# Fitting a minibinder to a GIY-YIG protein

The surface this minibinder covers is largely helical, with exposed leucines and a tyrosine among many lysines and arginines. It belongs to the target, a bacterial GIY-YIG domain-containing protein.

Target sequence: MSWVCYLLRCADDTLYCGITNDMEKRLAAHNAGEGAKYTRGRLPVSVVYRENCADKSAALKRELKIKRLPRCRKDALLQR

Starting binder, 76 residues long: QNLSRFDEEYFDSLSAALKQLFFDEYDRFKEEADDLYIRLGREGMPGDPDDWPTRVFERELAKFLRTIWRKIAARQ

All structures and binding effects described here come from computation, not experiment. Each trial makes an edit to the working design, meaning the best variant so far, and is judged against it.

## 1. F57M

Binder F57, in helix 3, rests against target L64, K67 and R68. With methionine here, the design is predicted to bind worse. M57 only grazes K67, and binder T54 loses its hydrogen bond to the target backbone. The broad ring probably fills this space better than a slender, flexible chain.

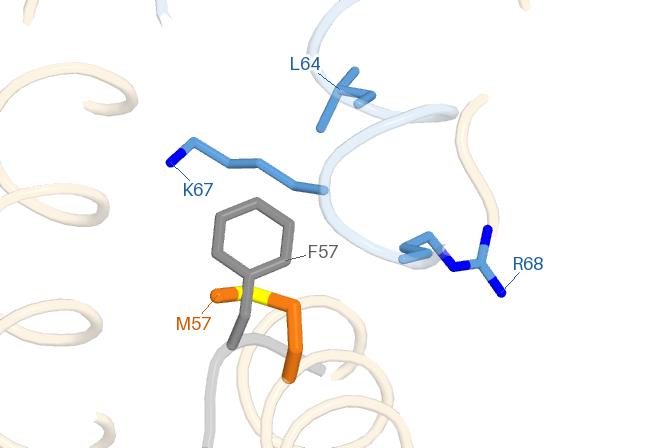
F57M beside target L64, K67 and R68, with the old side chain in gray, the new one in orange and target residues in blue. Here and below, any dashes link polar atoms that lie close in one sampled model; the text counts only contacts that most of the models share.

## 2. E8L

In helix 1, binder E8 lies against target K61 and forms a salt bridge with K65. Leucine underperforms in silico. It still touches K61 but cannot pair with K65, and the bridge from binder D12 to K61 also disappears. This lysine-rich patch seems to prefer an acidic partner.

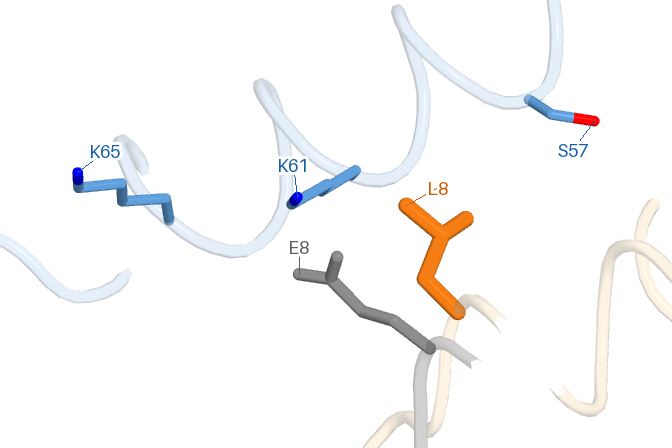
E8L with target S57, K61 and K65.

## 3. T54A

Binder T54, in helix 3, touches target R68 and hydrogen-bonds to the backbone of L69. The alanine variant outperforms it in silico, so T54A joins the working design. A54 gives up the hydrogen bond but still meets R68, while binder D51 gains contact with target P70. A smaller side chain may let this helix settle more comfortably.

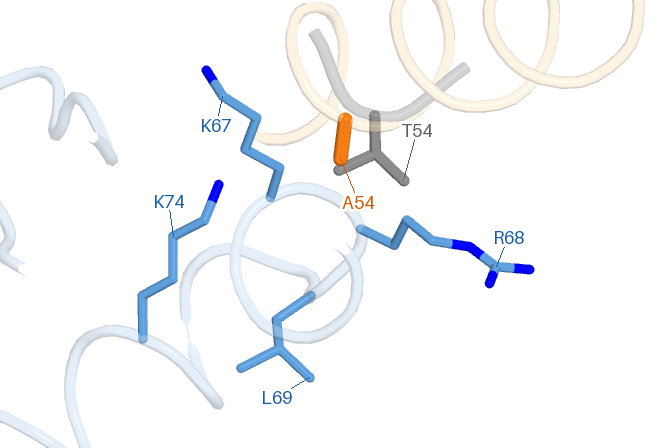
T54A with target K67, R68, L69 and K74.

## 4. Y26R

From helix 2, binder Y26 lies across target L60, E63 and L64, hydrogen-bonding to E63. Arginine is predicted to bind far worse. No reliable bound arrangement emerges, so its contacts cannot be described. Tyrosine likely suits the site because its ring covers the leucines while its hydroxyl can reach the glutamate.

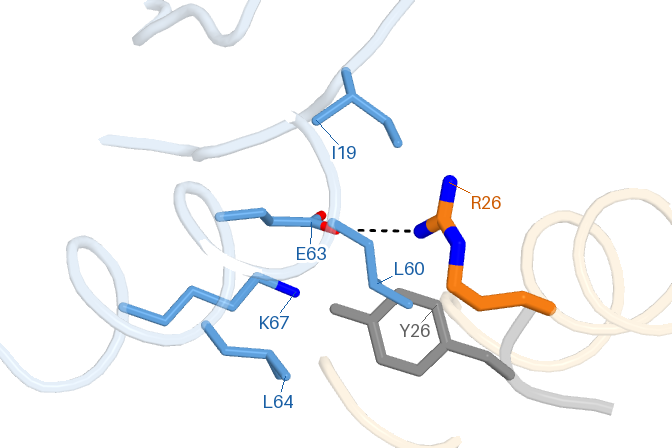
Y26R with target I19, L60, E63, L64 and K67.

## 5. A33M

Binder A33, in helix 2, has no consistent contact with the target. Methionine improves predicted binding and is carried forward. M33 makes no lasting contact either, but the interface shifts: binder D50 gains a backbone hydrogen bond with target R71, binder D51 lets go of target P70 and R71, and binder F23 leaves target S57. These exchanges do not clearly explain the gain.

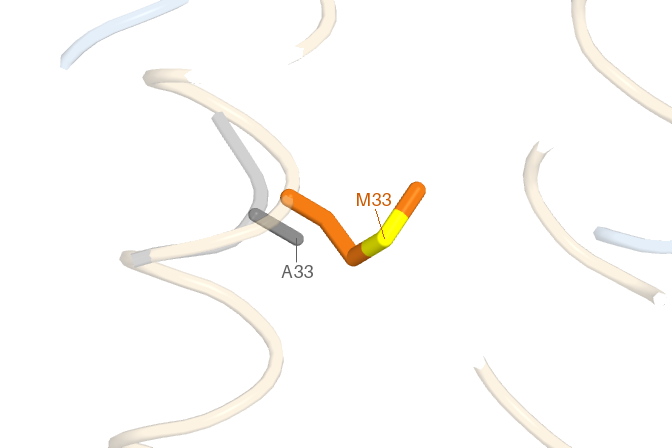
A33M, with no target residue near enough to draw.

## 6. P53I

Binder P53 sits in helix 3 without steadily touching the target. Isoleucine outperforms proline in silico, and the working design now carries T54A+A33M+P53I.

I53 reaches target Y38. Nearby, binder P49 and D50 meet target T14, and D50 trades its hydrogen bond with target R71 for one to the backbone of L15. The added nonpolar contact probably helps, and removing a proline may also ease the helix.

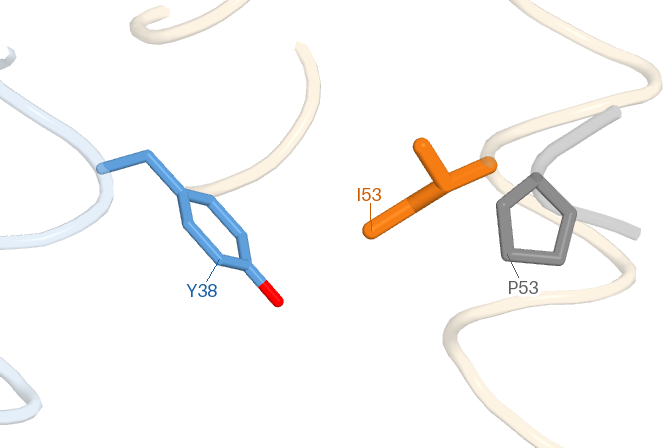
P53I with target Y38.

## 7. D34I

Binder D34, in helix 2, leans on target Y38 and hydrogen-bonds to its backbone. Predicted binding is far worse with isoleucine. I34 still touches Y38, but the hydrogen bond is gone, and binder D35, D51 and A54 lose interactions with target K37, R71 and R68, respectively. Aspartate may act as a polar anchor that aligns the wider interface.

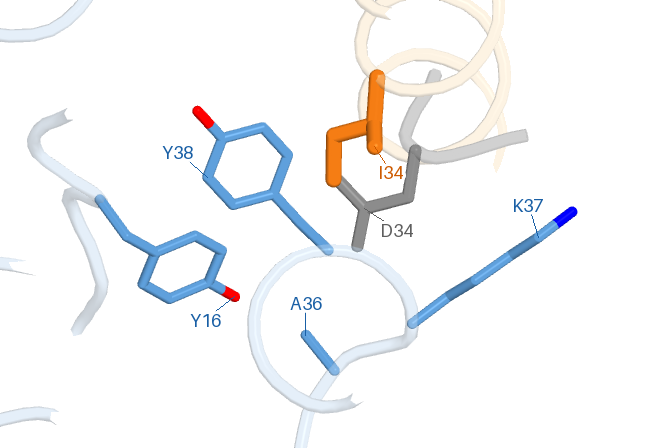
D34I with target Y16, A36, K37 and Y38.

## 8. E58N

In helix 3, binder E58 forms a salt bridge with target R68. Asparagine performs about the same in silico, so E58 stays. N58 hydrogen-bonds to R68, which may make up for the missing charge pair.

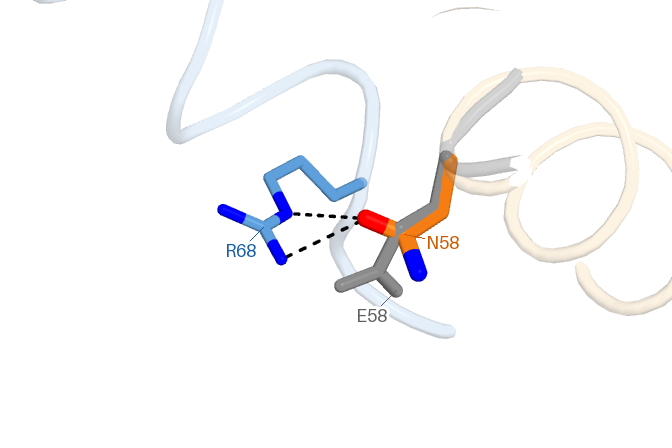
E58N with target R68.

## 9. K30E

Binder K30, in helix 2, pairs with the negative charge of target E63. Reversing the charge leaves predicted binding essentially unchanged, and the edit is not kept. E30 sits near the like-charged E63 but finds a salt bridge with target K67, plausibly offsetting the cost.

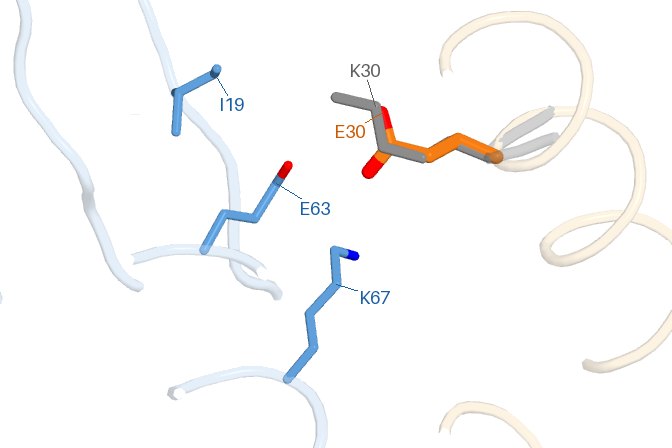
K30E with target I19, E63 and K67.

## 10. K30N

The same binder lysine, bridged to target E63, now becomes a neutral asparagine. The computed result is again about level, and K30 remains. N30 only brushes target E63 and K67, suggesting that a salt bridge here adds little.

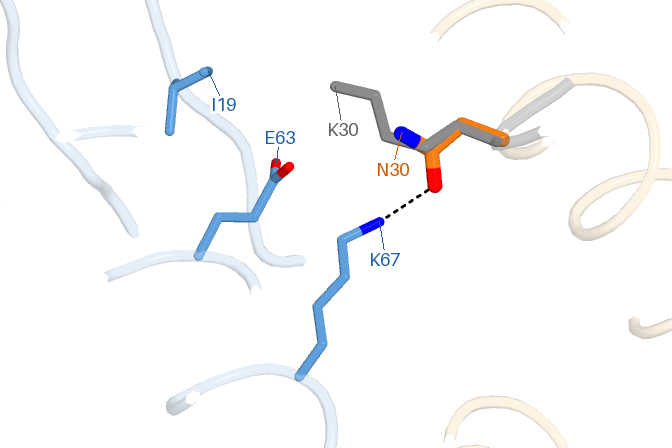
K30N with target I19, E63 and K67.

## 11. F23L

Binder F23, in helix 2, nestles against target K56 and L60. The leucine variant underperforms in silico. L23 keeps those partners, but amid other shifts, binder F11 loses target L60 and binder D34 loses its hydrogen bond to target Y38. The larger aromatic ring may help hold the surrounding contacts in place.

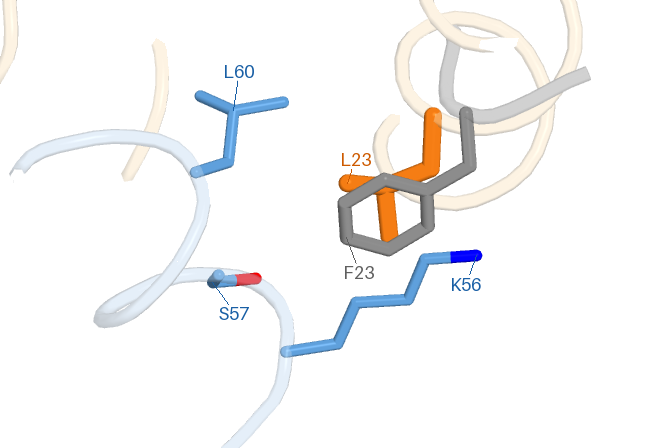
F23L with target K56, S57 and L60.

## 12. A16P

Binder A16, in helix 2, has no regular partner on the target. Proline is predicted to bind about equally well and is not adopted. It also stays off the interface, and its place early in the helix may be why it is tolerated.

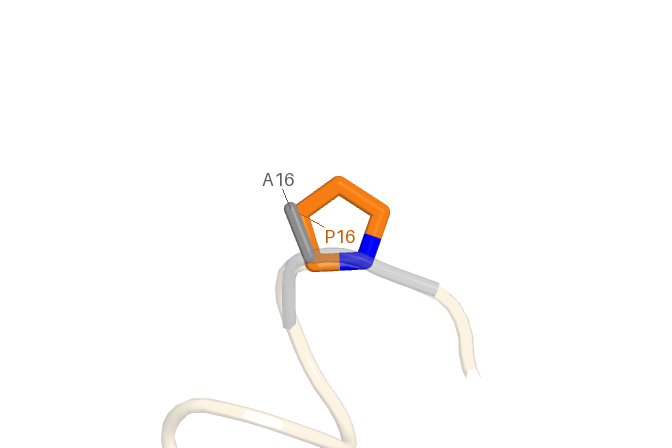
A16P, with no target residue close enough to show.

## 13. I38A

Further along helix 2, binder I38 touches target K37. Trimming it to alanine makes little difference in silico, so I38 stays. A38 loses the contact, but binder D34 now rests against K37, perhaps compensating.

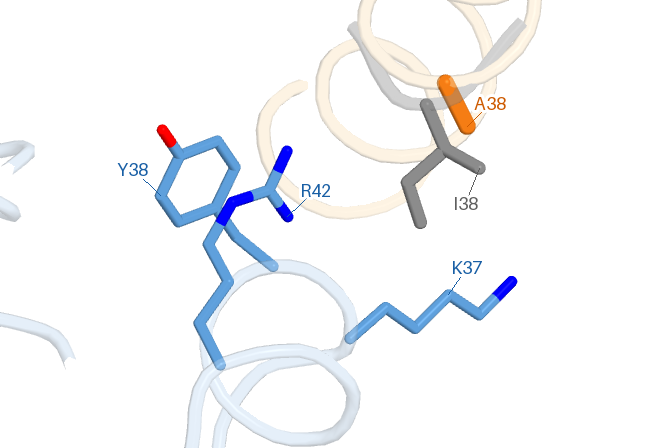
I38A with target K37, Y38 and R42.

## 14. F23Y

This edit adds a hydroxyl to binder F23, the ring against target K56 and L60. Predicted binding holds steady, and phenylalanine is retained. Y23 preserves the packing and hydrogen-bonds to the backbone of target S57, while binder D12 also bonds to that serine. Taken with F23L, this suggests that the ring matters more than extra hydrogen bonds.

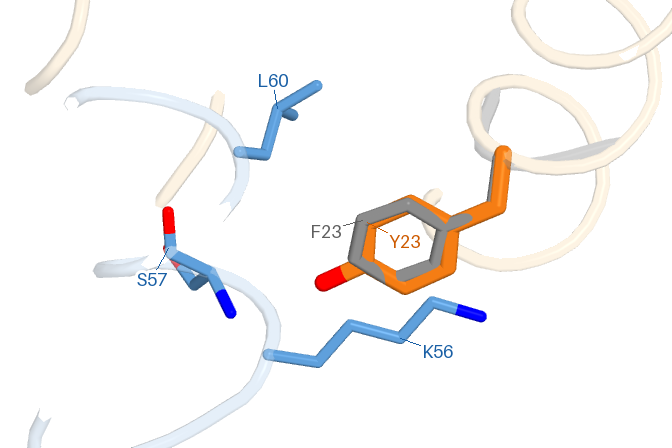
F23Y with target K56, S57 and L60.

## 15. Y37I

Binder Y37, in helix 2, sits against target Y38. Isoleucine roughly matches it in silico, leaving the working design as it is. I37 maintains the contact, so an aromatic ring seems optional here.

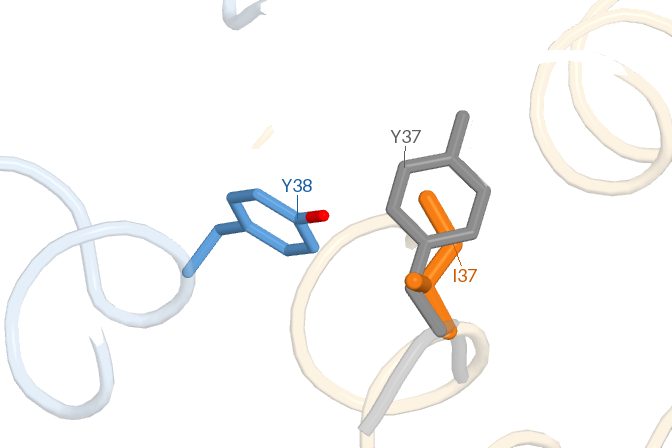
Y37I with target Y38.

## 16. E58R

Binder E58, the salt-bridge partner of target R68, becomes an arginine itself. The variant is predicted to bind about as well and is set aside. R58 lies against R68 and hydrogen-bonds to its backbone, which may balance the repulsion between their charges.

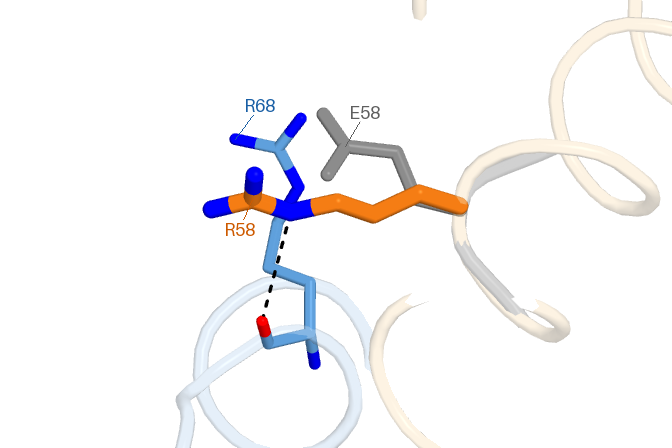
E58R with target R68.

## 17. L65N

Binder L65, in helix 3, makes no sustained contact with the target. Asparagine brings no clear change in predicted binding and is not carried forward. N65 likewise has no steady partner, although binder F23 regains target S57. Lying outside the interface probably makes this position forgiving.

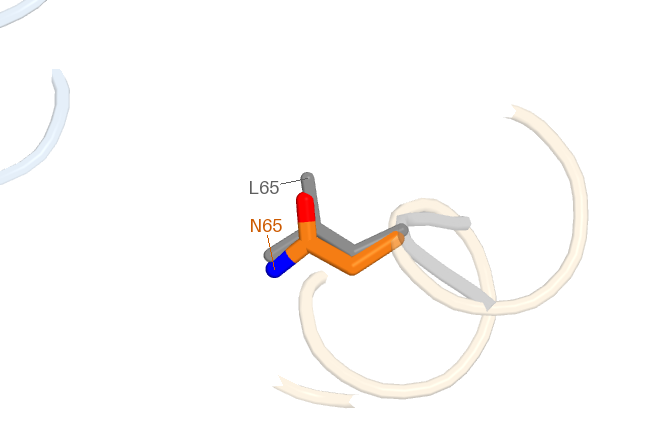
L65N, with no target residue within drawing range.

## The final design

The best design overall carries A33M+P53I+T54A. It is predicted to bind far better than the start, with a confidently modelled interface.

Final sequence: QNLSRFDEEYFDSLSAALKQLFFDEYDRFKEEMDDLYIRLGREGMPGDPDDWIARVFERELAKFLRTIWRKIAARQ

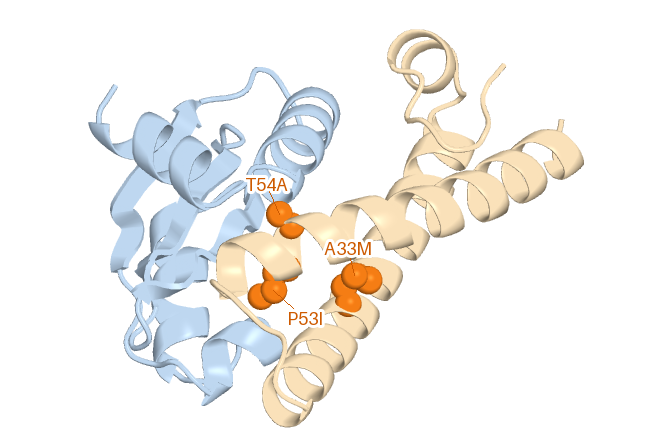
The final complex, with the target in pale blue, the binder in pale orange and the side chains of A33M+P53I+T54A as orange spheres.

## What this target wants

The predictions favor aromatic side chains along the target helix bearing L60 and L64: tyrosine at binder position 26, phenylalanine at 57, and either one at 23. Binder F6, F11, F22 and L61 also cover these leucines, though no trial tests them.

Around that core, the models prefer binder D34 bonded to the backbone of target Y38, and binder E8 paired with target K65. They also favor isoleucine at binder position 53, against target Y38, a small alanine at 54 and, for unclear reasons, methionine at 33. Binder positions 30 and 58 accept either charge or a neutral asparagine, while 16, 37, 38 and 65 tolerate the edits tried.

The edits to avoid, by these predictions, are those that remove the binder's rings at 23, 26 or 57, or swap its acids at 8 or 34 for nonpolar side chains. Y26R and D34I carry the heaviest computed costs.